# Substitutions in a minibinder against an Agrobacterium DUF2442 domain-containing protein

Target, the DUF2442 domain-containing protein: MTPRIKNIVTKRPGILKINWTDGGQSTVDLSGWIASGGELLTPLLSTDVWKTATIADYGASVEWDSQNLEIDAYHLYQIVKHQRLAEN

Starting binder: GDTPALKEIKRLYLEAMRSLSGQDRDFAQSSYEQFMKRLAPLVEAGEEIDIRAAEKAMLTFIRQLLARN

All structures and outcomes here are computed predictions, not laboratory measurements.

## Helices 2 and 3 and the loop between them

The Arg38Asp/Glu47Asp form of the binder is predicted to grip the target far less tightly than the start. Arg38, in helix 2, forms a salt bridge with target Asp72, hydrogen-bonds to target His75 and lies against target Tyr74 and Gln78. Glu47, in a loop, only grazes the target. Aspartate at 38 shortens the side chain and reverses its charge, but the variant cannot be placed reliably on the target, so the cause remains uncertain.

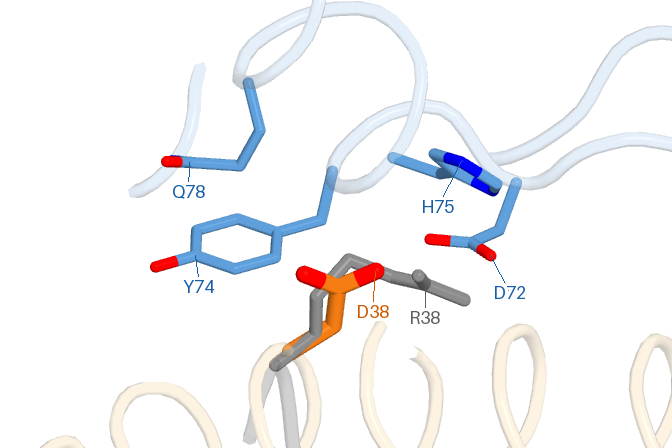
Arg38Asp, overlaid on the earlier pose, with the old side chain gray, the new one orange and target Asp72, Tyr74, His75 and Gln78 blue. Each close-up shows one of several predicted models, with close polar atoms joined by dashes; some don't hold up in repeat predictions, and the text doesn't count them.

Predicted binding deteriorates after Ala57Met/Gln64Thr, and the start remains the running best. In helix 3, Ala57 rests against target Glu70 and makes a backbone hydrogen bond to it, while Gln64 touches target Leu40 and hydrogen-bonds to the backbone of target Asn68. Methionine may be too bulky, or threonine too short, but there is no dependable model of the complex to distinguish these explanations.

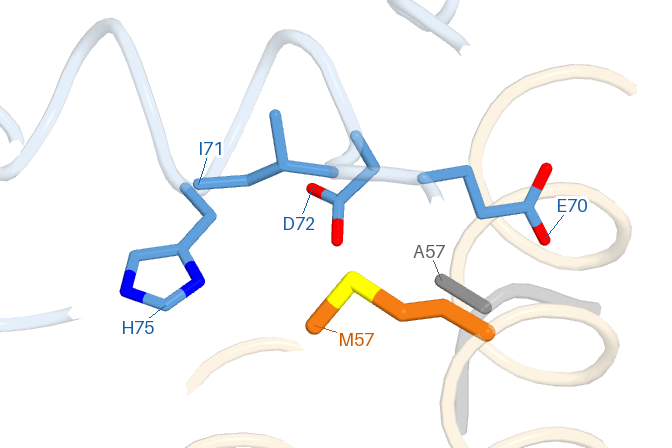
Ala57Met beside target Glu70, Ile71, Asp72 and His75.

Glu47Asp/Thr60Lys greatly strengthens predicted binding and becomes the running best. Thr60 simply touches target Asn68, whereas Lys60 hydrogen-bonds to it and reaches target Glu70 to form a salt bridge. Asp47 has no consistent contact, and the binder's Ala57 loses its backbone hydrogen bond. A long, positive side chain beside an acidic target residue is the likelier source of the gain, although the two substitutions are not separated.

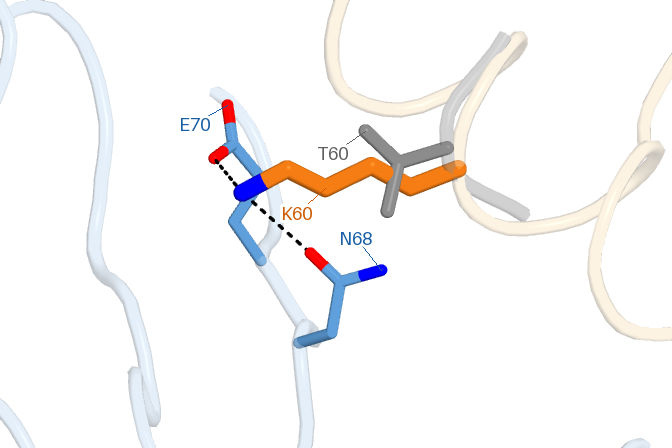
Thr60Lys beside target Asn68 and Glu70.

The Asp47His/Ala57Asn form is expected to hold the target far less tightly than the running best. His47 now touches target Met1, and Asn57 adds hydrogen bonds with target Glu70. Elsewhere, binder Arg38 gains a salt bridge to target Asp72, while binder Pro41 parts from target Tyr74. These contacts do not readily explain so large a loss. One possibility is that position 57 has little room for anything larger than alanine.

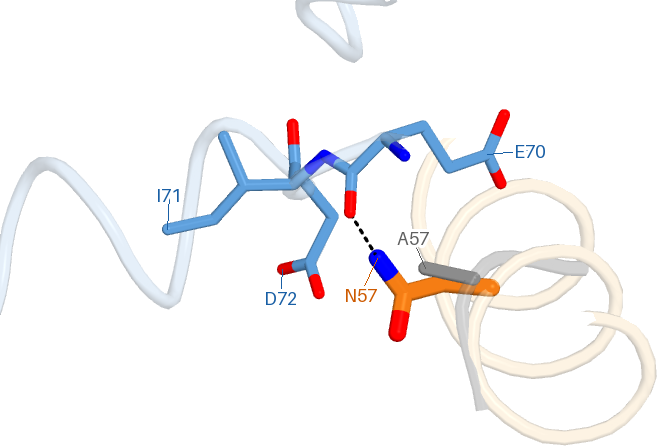
Ala57Asn with target Glu70, Ile71 and Asp72.

Computed binding improves after Leu14Ala/Phe61Ile, and both substitutions are carried forward. Position 14, in helix 1, has no lasting contact with the target in either form. Phe61 lies against target Trp33, Leu40 and Leu69, while the smaller Ile61 only brushes the first two. The binder gains contacts elsewhere: Arg38 pairs with target Asp72, Asp50 meets target Thr2, and Lys60 meets target Leu69. Reduced bulk may let the helices settle differently, but neither substitution can be credited alone.

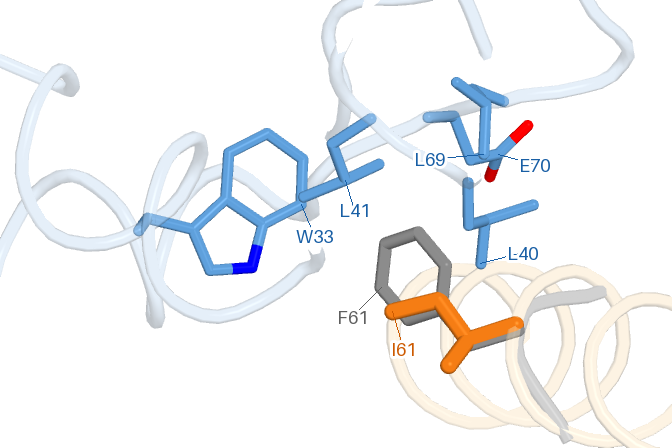
Phe61Ile among target Trp33, Leu40, Leu41, Leu69 and Glu70.

## Around target Tyr74 and the charged residues

Pro41Ile/Lys56Asn leaves predicted binding about the same and is not kept. Isoleucine rests on target Tyr74 as proline does. Lys56 forms salt bridges with target Asp57 and Glu70, but the neutral Asn56 scarcely reaches the latter, and binder Arg38 also loses its bridge to target Asp72. A new salt bridge from binder Arg52 to target Asp57 may offer some compensation.

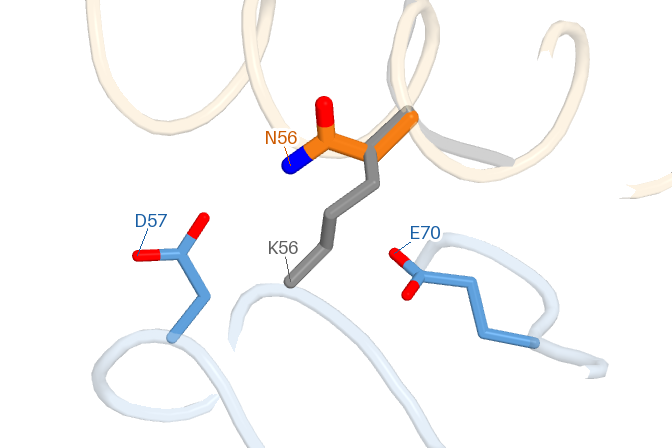
Lys56Asn beside target Asp57 and Glu70.

The Asp50Gln/Gln64Leu form is modelled as gripping about as tightly as the running best, which stays in place. Asp50 hydrogen-bonds to target Thr2 and pairs with target Arg4; Gln50 instead bonds to the backbone of target Ala60 and touches target Tyr74. Leu64 gives up glutamine's hydrogen bond and lies against target Leu40 and Leu69. The variant appears to trade one set of interactions for another of similar worth.

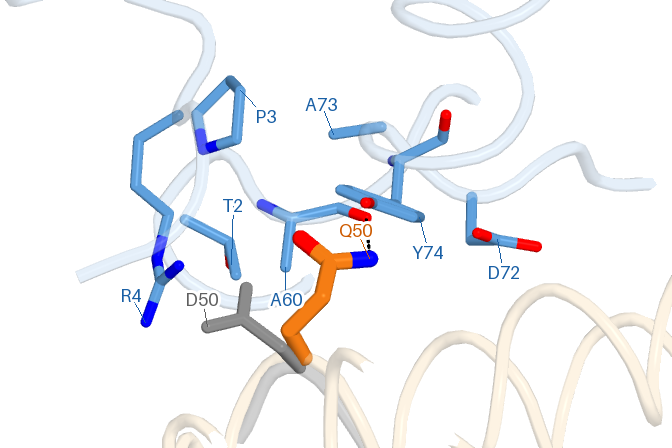
Asp50Gln with nearby target residues, including Thr2, Arg4, Ala60 and Tyr74.

Predicted binding declines after Lys56Glu/Arg68Val, so the pair is set aside. Glu56 replaces lysine's salt bridges with a negative charge close to target Glu70. Val68 loses the salt bridge and packing that arginine makes with target Glu39. Both substitutions remove positive charge facing acidic residues, and either could contribute to the decline.

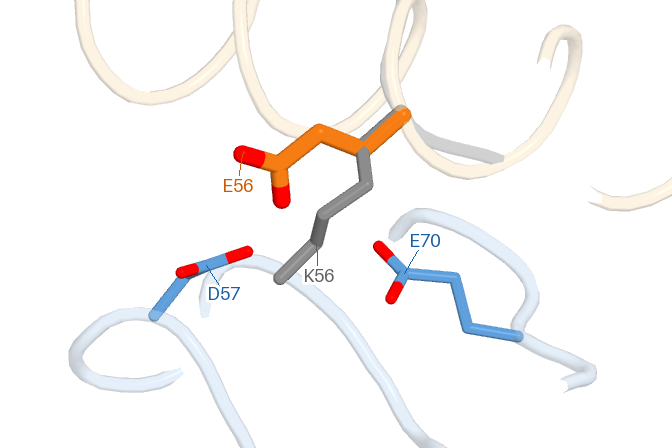
Lys56Glu beside target Asp57 and Glu70.

Pro41Lys/Ile61Val leaves computed binding essentially unchanged, and the running best stands. Lys41 keeps proline's contact with target Tyr74, plausibly through the hydrocarbon part of its side chain. Val61 sits against target Leu40, which isoleucine only skims. The salt bridge from binder Arg38 to target Asp72 disappears without an evident net cost.

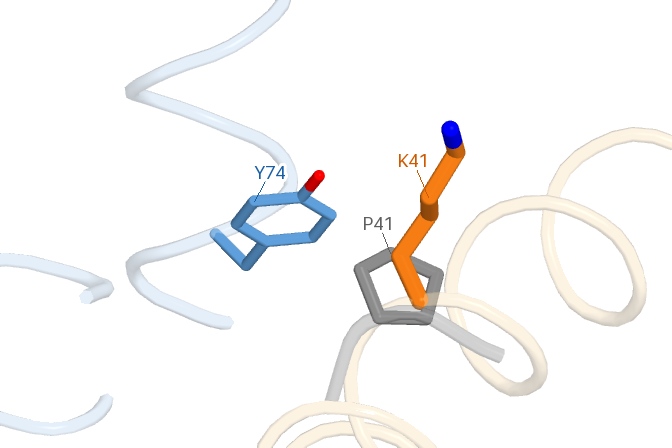
Pro41Lys next to target Tyr74.

## Around target Trp33, Leu40 and Ala60

The Phe27Ser/Ala53Phe form is predicted to grip far less tightly. In the running best, Phe27 of helix 2 lies against target Trp33, Ser36, Gly37 and Leu41, and Ala53 of helix 3 fits against target Asp57 and Ala60. Serine would leave a largely nonpolar patch uncovered, while phenylalanine at 53 could crowd the interface. Both are inferences, since the variant has no reliable bound arrangement.

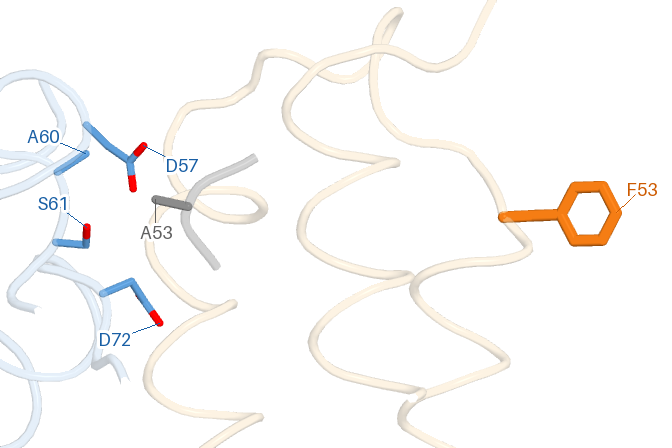
Ala53Phe, overlaid on the earlier pose, with target Asp57, Ala60, Ser61 and Asp72.

Modelled binding deteriorates sharply after Ile61Trp/Leu65Glu. Trp61 makes fuller contact with target Leu40 than isoleucine does, but Glu65 all but loses leucine's contact with that residue. Binder Phe27 also leaves target Trp33, and binder Gln23 loses its hydrogen bond to the backbone of target Ala35. A carboxylate is a poor partner for leucine, and the large indole may disturb its neighbours. Neither substitution is kept.

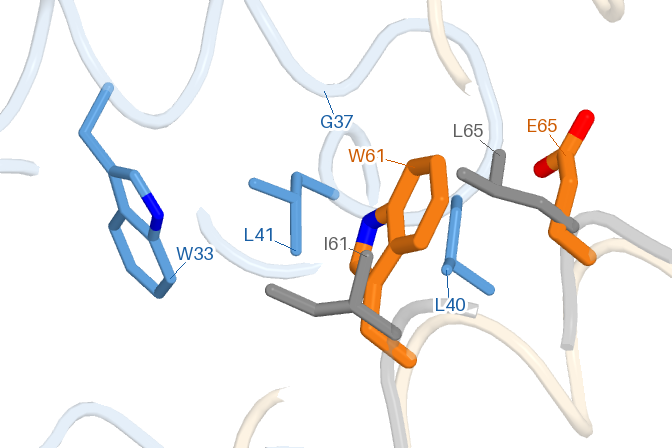
Ile61Trp/Leu65Glu with target Trp33, Gly37, Leu40 and Leu41.

## Around target Glu70, Asp72 and His75

Arg38Asp/Asp50Gly strengthens predicted binding and becomes the running best. Asp38 still touches target Tyr74, but loses arginine's other contacts and sits near the like charge of target Asp72. Gly50 gives up aspartate's bonds to target Thr2 and Arg4. Meanwhile, binder Gln34 gains contact with target His75, and binder Asp47 hydrogen-bonds to target Thr2.

The contacts at the substituted positions do not explain the gain, though rearrangement around them might. Asp38 and Asp47 together fare very poorly in the starting sequence, so their effect seems to depend on the rest of the binder.

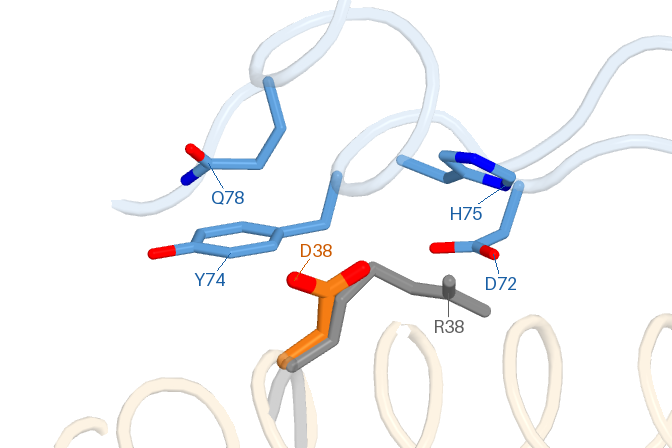
Arg38Asp with target Asp72, Tyr74, His75 and Gln78.

The Gln34Asn/Lys56Arg form is expected to grip about as tightly as the new running best and is not adopted. Asn34 preserves the contact with target His75, and Arg56 preserves the salt bridges to target Asp57 and Glu70. Each substitution retains the chemistry of the original residue, which probably accounts for the similar result.

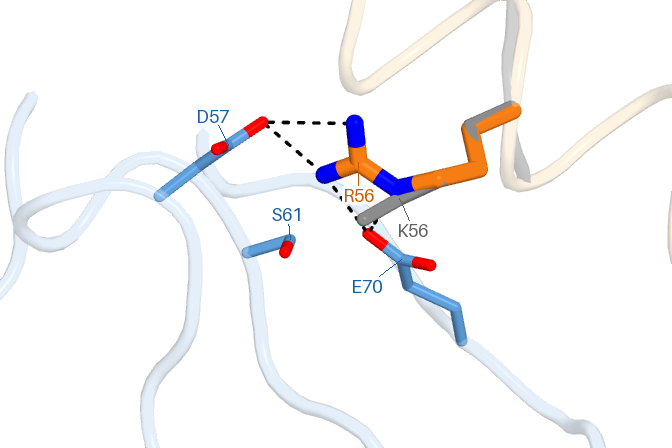
Lys56Arg beside target Asp57, Ser61 and Glu70.

Computed binding worsens after Pro41Ile/Lys60Gly. Ile41 maintains the contact with target Tyr74, but Gly60 loses lysine's packing along target Asn68, Leu69 and Glu70, together with its salt bridge. Binder Ala57 regains its backbone hydrogen bond to target Glu70. Because Ile41 also appears in an earlier neutral variant, suspicion falls on the glycine, which may additionally destabilize helix 3.

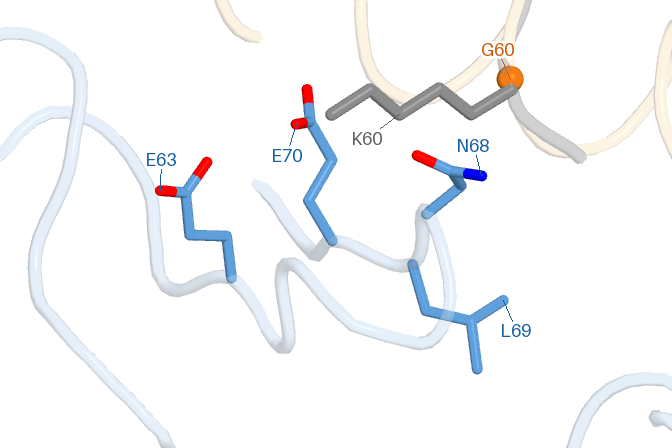
Lys60Gly with target Glu63, Asn68, Leu69 and Glu70.

## The periphery and the nonpolar patch

Asp2Glu/Lys37Ser leaves predicted binding much as it is and is not carried forward. Neither position, one in a loop and the other in helix 2, contacts the target consistently before or after substitution. Binder Gln23 gains a hydrogen bond to the backbone of target Ser36, with no apparent benefit.

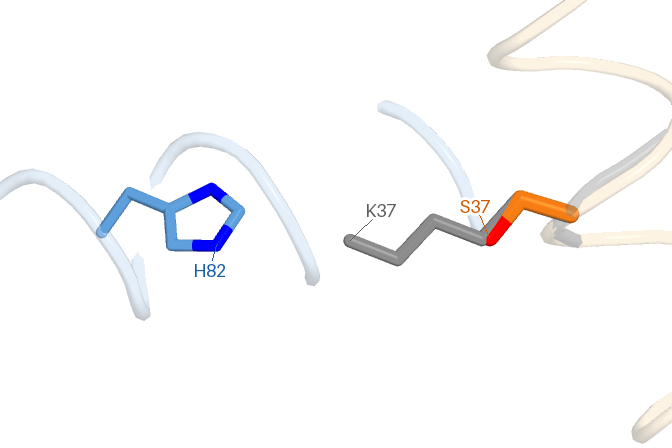
Lys37Ser with target His82.

The Phe27Thr/Arg68Tyr form is predicted to hold the target far less tightly. Threonine lacks the broad ring that Phe27 sets against target Trp33 and Leu41, and tyrosine cannot reproduce the salt bridge from Arg68 to target Glu39. The variant's placement is too uncertain to assign new contacts. Both variants that remove Phe27 fare very poorly, suggesting an anchoring role, although each carries a second substitution.

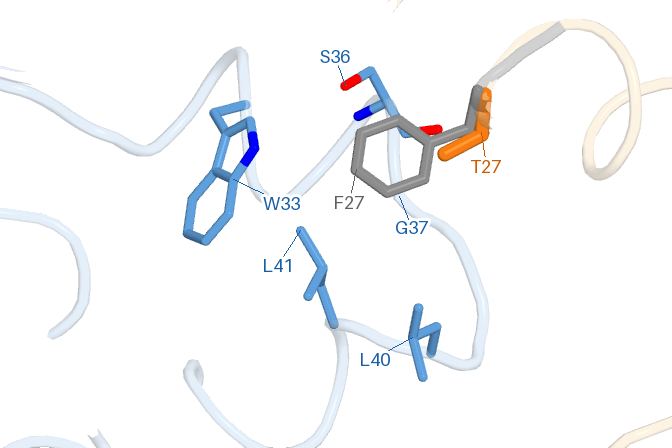
Phe27Thr, overlaid on the earlier pose, with target Trp33, Ser36, Gly37, Leu40 and Leu41.

Modelled binding remains comparable after Ile49Pro/Gln64Leu, and the running best is retained. Position 49 makes only glancing contact in either form and lies at the start of helix 3, where proline is often tolerated. Leu64 again exchanges a hydrogen bond to the backbone of target Asn68 for contact with target Leu69, while staying against target Leu40. Nonpolar packing seems an adequate replacement here.

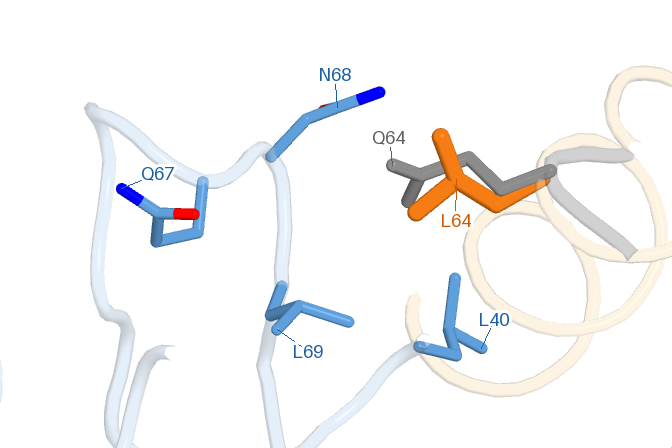
Gln64Leu with target Leu40, Gln67, Asn68 and Leu69.

## The whole interface

The best design of the series carries Leu14Ala/Arg38Asp/Glu47Asp/Asp50Gly/Thr60Lys/Phe61Ile and is predicted to bind far better than the start.

Its sequence: GDTPALKEIKRLYAEAMRSLSGQDRDFAQSSYEQFMKDLAPLVEAGDEIGIRAAEKAMLKIIRQLLARN

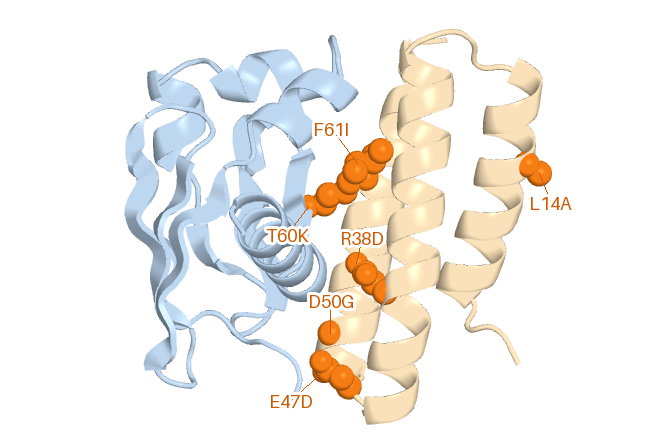
The final complex, with the target pale blue, the binder pale orange and side chains that differ from the start as orange spheres.

The predictions favor a binder with positive side chains along helix 3: lysine or arginine at 56 for target Asp57 and Glu70, lysine at 60 for target Glu70, and arginine at 68 for target Glu39. They also favor covering the nonpolar patch, with Phe27 against target Trp33 and Leu41, Leu65 against target Leu40, and a modest aliphatic residue such as isoleucine or valine at 61. Alanine suits the close approaches at binder positions 53 and 57. In the final design, binder Asp47 engages target Thr2 and Arg4, while binder Asp38, Pro41 and Leu42 gather around target Tyr74.

Binder positions 41 and 64 appear to allow some choice, and the preferred charge at 38 depends on the surrounding sequence. The predictions disfavor small polar residues at 27, added bulk at 53 or 57, negative charge at 56 or 65, glycine at 60, tryptophan at 61 and loss of the positive charge at 68. Each of these preferences is inferred from paired substitutions, so the share due to any single position remains uncertain.